The starting design is a 94-residue minibinder that rests against the bacterial XisI protein mainly through two helices and the loop joining them. What is said here about binding, structures and outcomes alike, is predicted by computation and has not been measured.

Target: MDSTNNQLNQYRAIIEQTLTDIANYIPQDNEAPHKTLFDRNADSYGVIEVGWDDYHRVHQFIIHVELINGKVWVQADNTDLNVTRELERAGIPKSAIVLGFHSPSVRPFTEYAIA

Starting design: MAKYTLRELYDRLDEIMPASRRRYRYRPYLEGFDVRADDDVISLNIDMSEGIELNARLSPEEAKAFIKFLLRNDKFGDSDELIKKLFEMIKKIE

Predicted starting complex, target first:
């Protein structure tokens, strides 16, 4: 139980650091900056784009990651990067990552966890 | 309809993937597809948003390579049904 909690806290820290690094790396538009939004109580982590493109409202998650039942779910990755690969590089094993943006029937064909 | 080799199909998809002007919110979507086993090849027609149409005839091995490309590059799940259909057609030939 204590080692499980330590692992979850390590995953949370990796997720927060990785998303922060990505948010700082992506070129910023002064009118639609990227912001991190982290909720450790819900284990929901994101990078959002908030602002305006002329007369069009810009308000969306460009990255969304959740920690569910001990697994790191990549729910959205609307970047030119690969958030999944960055999380792996930071120390989260493939067996602990779920590609949430693929349907359950497609996930078995990936290198990652099914659920 | 233009017919593409596997390399040409990859190049077309790379060209229509969002440029920086779409700022991570661009998301081409499949408007439709037709995938059929035709003797020993897979006949593929894909209609995508923005008036883009892709046509290809793939060997089973080329279709498998295309599936790997989709799995690696589709971060939106838009191609999941196409992937399932491609697997089904490969199985009919093999």
């Amino acid at each position: 139980m204590d080692s499980t909690n330590n692992q979850l806290n390590q995953y949370r820290a990796i997720i927060e650091q990785t998303l922060t690094d990505i948010a700082n790396y992506i070129p910023q538009d002064n009118e639609a900056p990227h912001k991190t939004l982290f909720d450790r109580n819900a284990d929901s982590y994101g990078v959002i784009e908030v602002g305006w493109d002329d007369y069009h409202r810009v308000h969306q998650f460009i990255i969304h990651v959740e920690l569910i039942n001990g697994k790191v779910w990549v729910q959205a990755d609307n970047t030119d990067l690969n958030v999944t690969r960055e999380l792996e590089r930071a120390g989260i094993p493939k067996s602990a990552i779920v590609l949430g943006f693929h349907s359950p029937s497609v996930r078995p064909f990936t290198e990652y966890a099914i659920a | 309809m233009a017919k593409y080799t596997l390399r040409e199909l990859y190049d077309r998809l790379d060209e229509i993937m969002p440029a920086s002007r779409r700022r991570y919110r661009y998301r081409p979507y499949l408007e439709g597809f037709d995938v059929r086993a035709d003797d020993d090849v897979i006949s593929l027609n894909i209609d995508m948003s923005e008036g883009i149409e892709l046509n290809a005839r793939l060997s089973p091995e080329e279709a498998k390579a295309f599936i790997k490309f989709l799995l690696r590059n589709d971060k939106f799940g838009d191609s999941d049904e196409l992937i399932k259909k491609l697997f089904e057609m490969i199985k009919k030939i093999e």

In the joining loop, the binder's K75 forms a salt bridge with target D77. From helix 3, the binder's D80 hydrogen-bonds to target H102 and S103, while its L71 and F87 lean on target F109. Residues below belong to the binder unless marked as the target's. Each candidate is made from the best design so far, the incumbent, and compared with it.

What does R25Y/I83Q/K84R do? Loop residue R25 grazes target D53, and in helix 3, I83 brushes target V106 and K84 brushes target S105 and V106.

Result: The mutations are expected to hurt. No reliable pose emerges, so any explanation is tentative, but polar glutamine may be a poor neighbour for the target's valine.

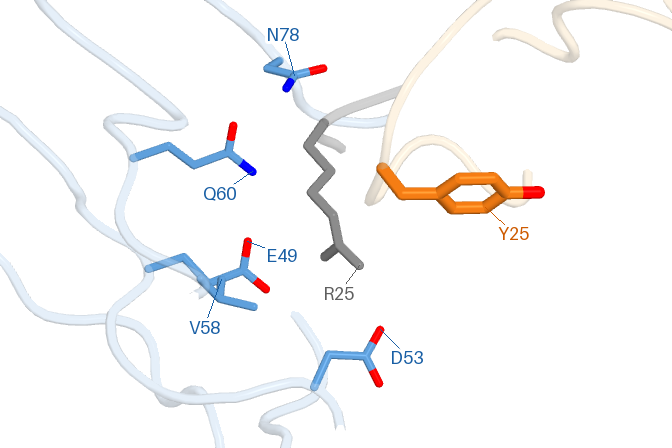
R25Y, laid onto the earlier pose, near target E49, D53 and V58, with the old side chain gray, the new one orange and target residues blue. The close-ups each come from a single predicted structure, whose polar contacts are dashed; the text follows the consensus of the predictions, so the two can differ.

How does L71A/F76S fare? L71 in helix 2 lies against target F109, and loop residue F76 against target N78.

Result: This pair is expected to help greatly and becomes the incumbent. A71 still touches target F109 and adds a backbone hydrogen bond to target H102, while S76 only skims target F101. The binder shifts, giving up some loop hydrogen bonds but bringing I67 and I83 onto target F109. Smaller side chains probably let the helices settle closer, though the credit cannot be divided.

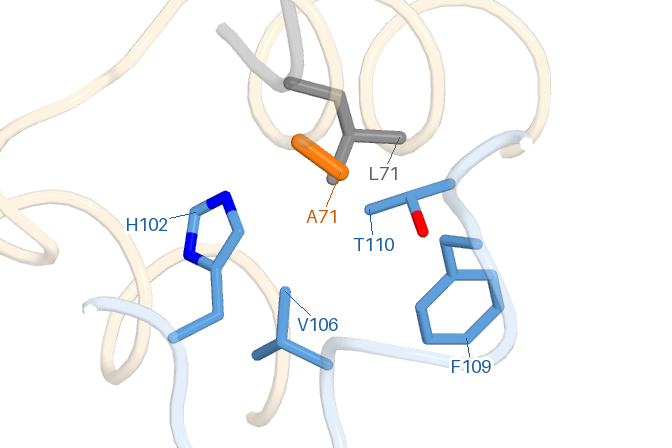
L71A beside target H102, V106, F109 and T110.

What about A2Y/K84L/F87N? A2 has no lasting target contact, K84 just reaches target S105, and F87 rests on target F109.

Result: Expected to help, this candidate takes over. L84 packs against target S105 and V106, N87 stays on target F109, and Y2 remains uninvolved. Salt bridges appear from R25 to target D53 and from R72 to target E111, although R72 also nears the like-charged target R85. Leucine's fit against valine plausibly contributes.

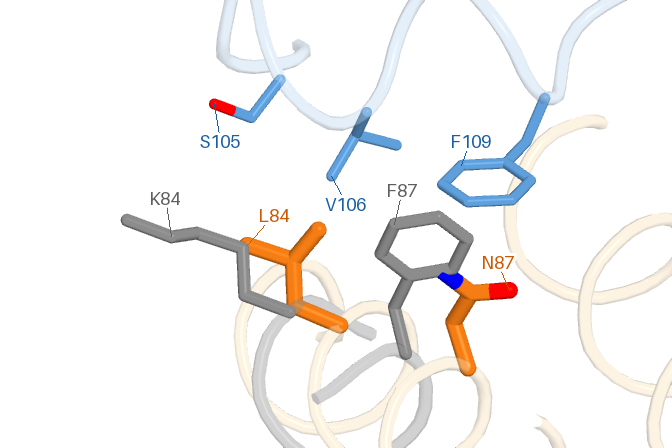
K84L and F87N with target S105, V106 and F109.

Where does A19G/Y26F/D80Y lead? Loop residues A19 and Y26 graze target D80 and D53 respectively. The binder's own D80 hydrogen-bonds to target H102 and S103 and touches target V106.

Result: It is expected to hurt badly. G19 and F26 make no stable contact, Y80 keeps only target V106, and the shifted pose pulls L84 off that valine. Losing the carboxylate's hydrogen bonds is the likeliest cause.

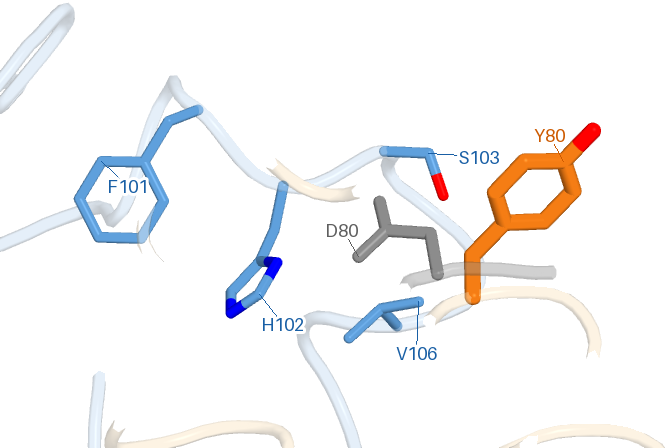
D80Y near target F101, H102, S103 and V106.

How does Y26F/R72I/D74N compare? Y26 skims target D53, R72 in helix 2 sits near target R85 and pairs with target E111, and the loop backbone at D74 bonds to target H102.

Result: The combination is expected to hurt. F26 behaves as before, but I72 and N74 only brush the target. Relieving the repulsion from target R85 apparently fails to repay the lost salt bridge and hydrogen bond.

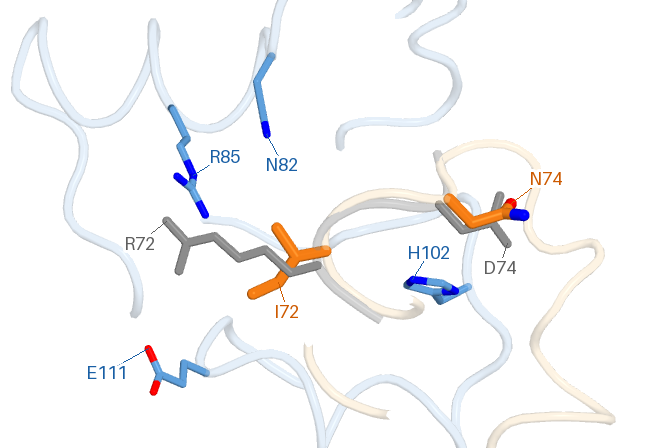
R72I and D74N with target N82, R85, H102 and E111.

What follows from Y24T/K75W? Loop residue Y24 lies on target N78 and T79, bonding to the former's backbone. K75 packs against target D77 and F101, pairs with that aspartate, and hydrogen-bonds to the backbone of target T79 and L81.

Result: These mutations are expected to hurt. Neither new residue holds a contact, and the binder moves, bringing D74 to target D77 and taking A71 off target F109. Tryptophan probably cannot replace a charged tip that serves several oxygen atoms at once.

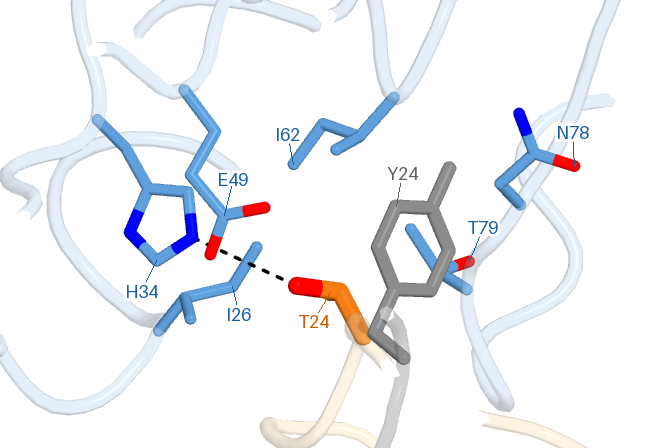
Y24T, with the old binder laid onto the new pose, near target H34, E49, N78 and T79.

And R25H/K75F/D80E? R25 pairs with target E49 and D53 and touches target V58, K75 binds at target D77, and D80 holds target H102 and S103.

Result: This too is expected to hurt. The pose changes and F75 disengages. H25 trades its salt bridges for a hydrogen bond to target D53, while E80 preserves aspartate's contacts. That points to the lost positive charges more than to the longer acid.

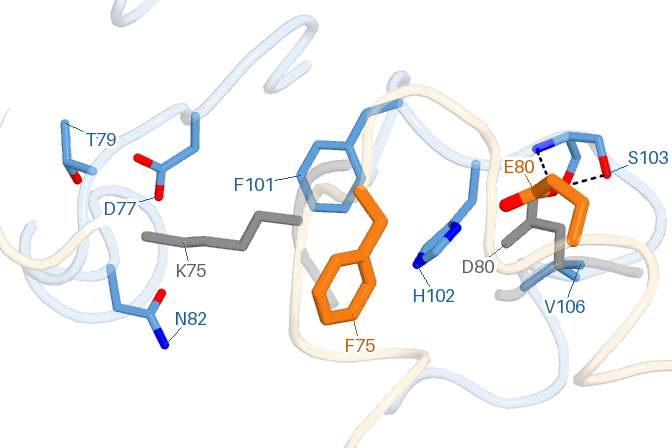
D80E and K75F with target D77, F101, H102 and S103.

What happens with Y24F/L84F? Y24 contacts target N78 and T79, and L84 sits against target S105 and V106.

Result: The pair is expected to hurt. The binder repositions and neither phenylalanine stays in contact. F24 lacks tyrosine's hydrogen-bonding hydroxyl, and a ring may be too bulky for leucine's place.

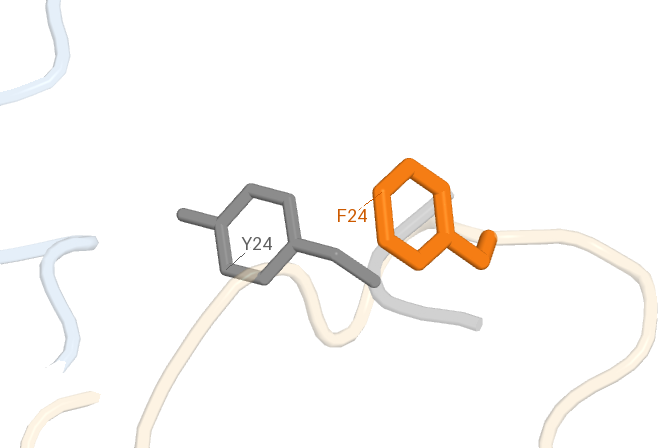
Y24F, with the old binder laid onto the new pose and no target residue close enough to draw.

How does A19K/R22F/K75I turn out? A19 grazes target D80, loop residue R22 has no regular partner, and K75 bridges to target D77.

Result: It is expected to hurt. K19 and F22 add nothing at the interface, and I75 loses hold. In the altered pose, the loop around Y24 finds new partners, including target D29 and E49, but these seemingly cannot make up for the lysine.

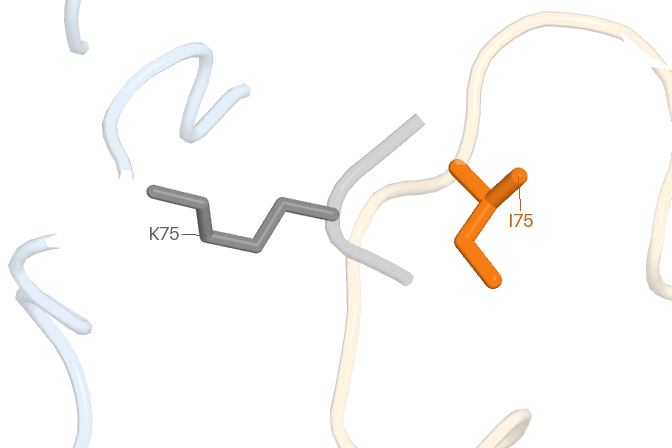
K75I, with the old binder laid onto the new pose and no target residue within drawing range.

What of R22A/K75V? R22 is free of the target, while K75 combines packing on target D77 and F101 with polar bonds.

Result: This candidate is expected to hurt severely. A22 gains a backbone hydrogen bond to target D80. V75 retains the packing but none of the polar bonds, suggesting that hydrophobic contact alone is insufficient here.

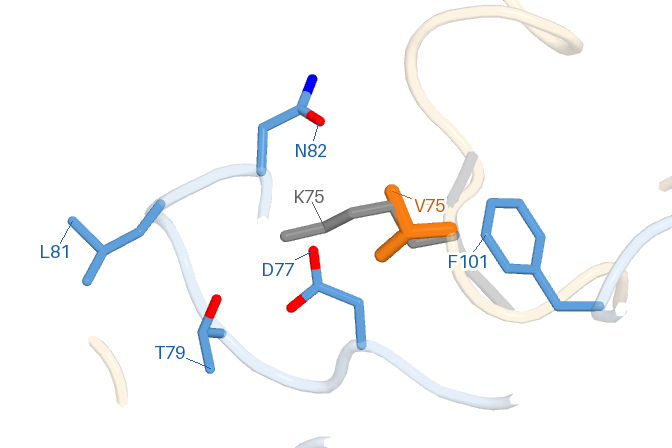
K75V among target D77, T79, L81 and F101.

What does A19S/K75Y bring? A19 lightly touches target D80, and K75 bonds to target D77, T79 and L81.

Result: The change is expected to hurt a great deal. S19 loses contact and the pose moves. Y75 packs against target D77 and N82 and hydrogen-bonds to the latter, but a neutral hydroxyl seems a poor substitute for lysine's charge.

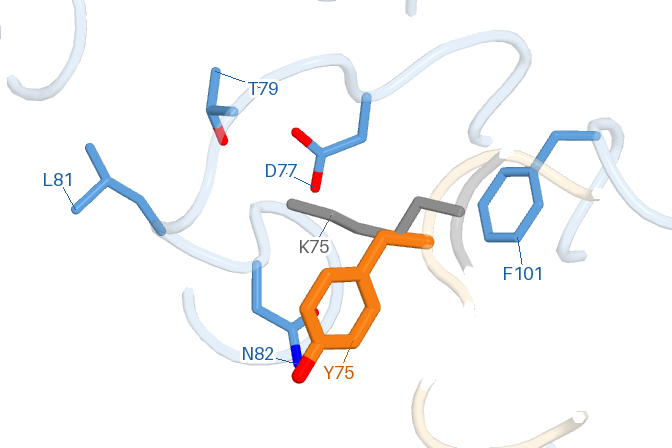
K75Y beside target D77, N82 and F101.

How about A19Y/Y24E/R25K? A19 skims target D80, Y24 lies on target N78 and T79, and R25 pairs with target E49 and D53.

Result: Little difference is expected, and the incumbent stays. Y19 packs on target D80, while E24 and K25 let go. Either the new packing compensates or those loop contacts matter little, which would put the earlier losses involving Y24 and R25 mostly on their companion mutations.

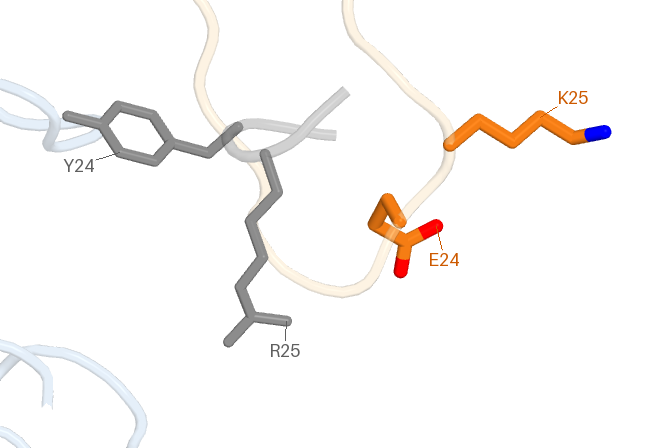
Y24E and R25K, with the old binder laid onto the new pose and no target residue near enough to show.

What comes of D74P/I83R? D74's backbone bonds to target H102, and I83 nestles against target V106 and F109.

Result: The pair is expected to hurt badly, and no trustworthy pose is found. Proline may distort the loop, and arginine would bring charge to a hydrophobic patch, but both explanations are guesses.

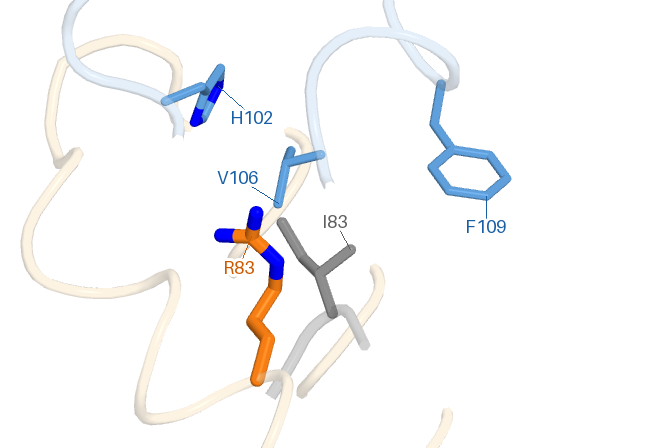
I83R with target H102, V106 and F109.

Where does A19R/D80Y stand? A19 just meets target D80, and the binder's D80 bonds to target H102 and S103.

Result: It is expected to hurt heavily. R19 gains a backbone hydrogen bond to target D80, but Y80 again loses its hydrogen bonds and L84 again leaves target V106. The repetition strengthens the case for an acid at position 80.

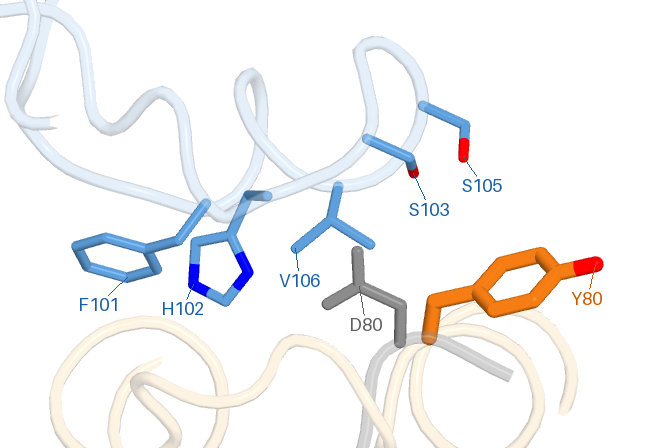
D80Y beside target H102, S103, S105 and V106.

What is the effect of K75A/L84F? K75 engages target D77 and its neighbours, and L84 covers target S105 and V106.

Result: Together they are expected to hurt greatly. A75 hardly reaches the target, F84 disengages, and the displaced binder lifts N87 off target F109. Two supports have probably failed together.

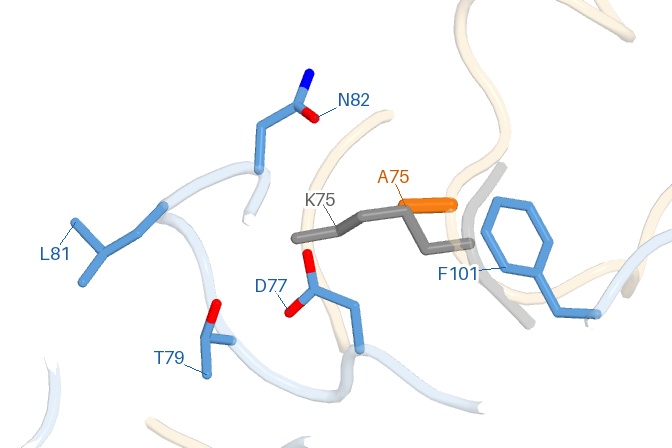
K75A near target D77, T79, L81 and F101.

What does Y10M/R25P/A65E do? Y10 in helix 1 and A65 in helix 2 have no consistent target contact, while R25 touches target V58 and pairs with target E49 and D53.

Result: The trio is expected to help and becomes the incumbent. None of the new residues holds the target, but the pose shifts. Y24 leaves target N78, and R22 now pairs with target E49 and packs on target Q60 and I62. Proline may reshape the loop to present R22, although no candidate isolates that effect.

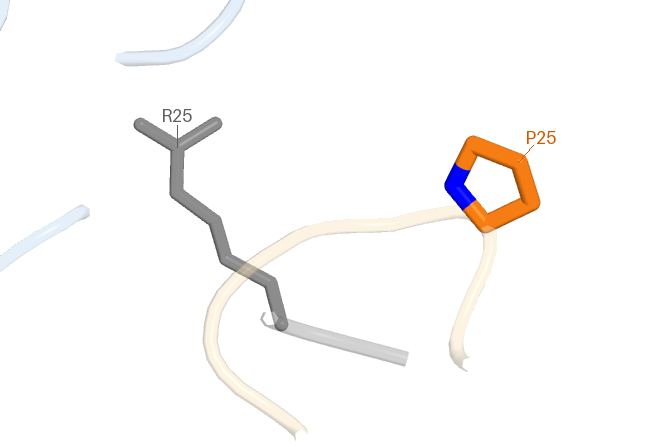
R25P, with the old binder laid onto the new pose and no target residue close enough to draw.

How does R23Q/I67V/A71F perform? Loop residue R23 now pairs with target D29 and E49. I67 and A71 touch target F109, and A71's backbone bonds to target H102.

Result: This set is expected to hurt considerably. Q23 and V67 lose contact, and R22 loses its packing. F71 keeps the backbone bond but lies on target H102 and T110 instead of target F109. Lost charge, shorter reach and added bulk could each contribute.

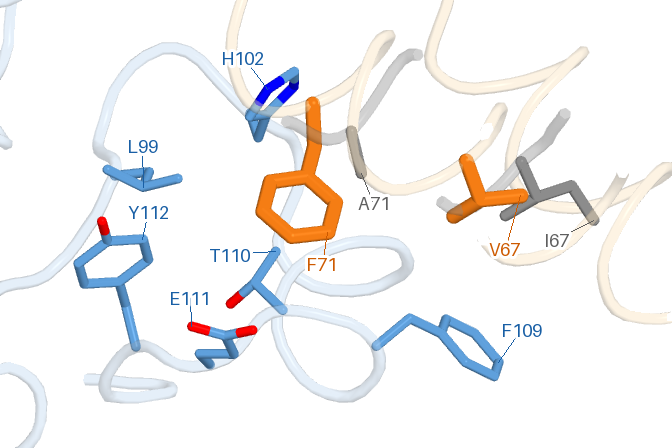
A71F and I67V with target H102, F109 and T110.

What about M48F/E81P? Neither M48 in strand 2 nor E81 in helix 3 keeps contact with the target.

Result: No real change is expected, so the incumbent remains. Both new residues stay out of the interface, which probably explains their tolerance, though R22 slips off target N78.

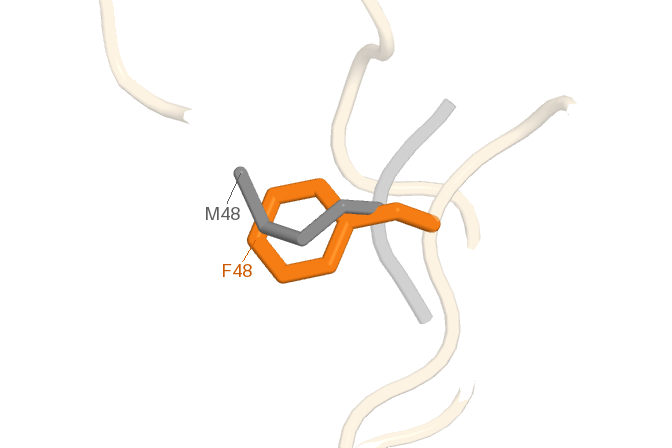
M48F, with no target residue near enough to show.

How does K68E/A71E fare? K68 in helix 2 brushes target F109, and A71 sits against it while bonding through its backbone to target H102.

Result: These mutations are expected to hurt badly, with no dependable pose. Placing two acids beside an aromatic patch may be costly, but without a pose that stays uncertain.

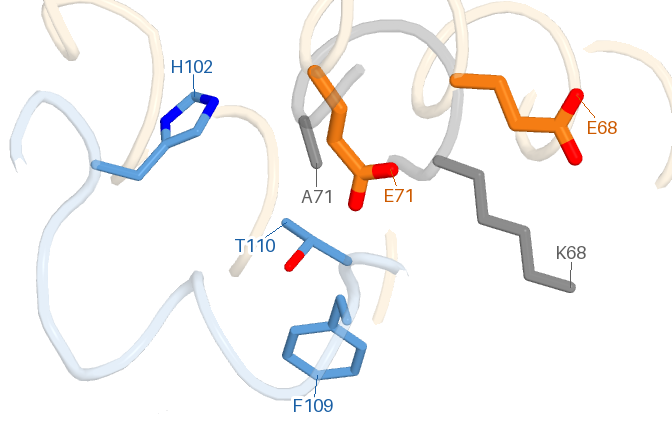
A71E and K68E near target H102, F109 and T110.

The best design overall carries A2Y/Y10M/R25P/A65E/L71A/F76S/K84L/F87N. It has a confidently modelled interface and is expected to bind far better than the start.

Final design: MYKYTLRELMDRLDEIMPASRRRYPYRPYLEGFDVRADDDVISLNIDMSEGIELNARLSPEEAKEFIKFLARNDKSGDSDELILKLNEMIKKIE

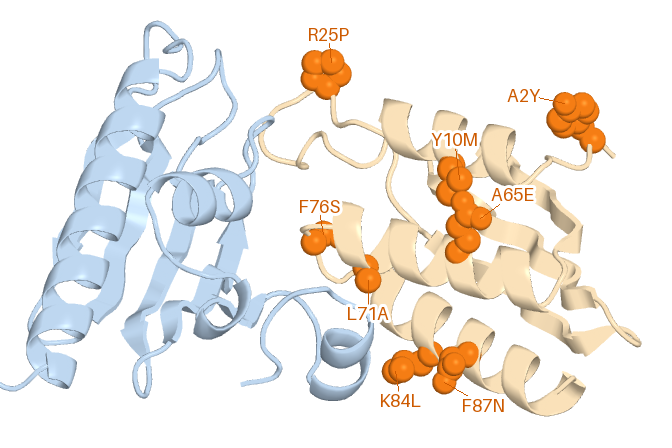
The final complex, with the target pale blue, the binder pale orange and side chains that differ from the start as orange spheres.

For this target, the predictions favor two polar anchors. One is lysine at binder position 75, serving target D77 and the backbone of target T79 and L81; every candidate replacing it falls behind. The other is an acid at position 80 for target H102 and S103, with aspartate the best-supported choice. Backbone hydrogen bonds from positions 71 and 74 also hold target H102.

Around target V106 and F109, the predictions favor compact hydrophobic side chains: I67, a small A71, I83 and L84, with N87 alongside. Loop arginines at 22 and 23 suit the acidic target D29 and E49. Although these mutations were always tested in combination, the pattern argues against aromatic rings at 71, 75, 80 and 84, charge at 71, and polar or charged side chains at 83.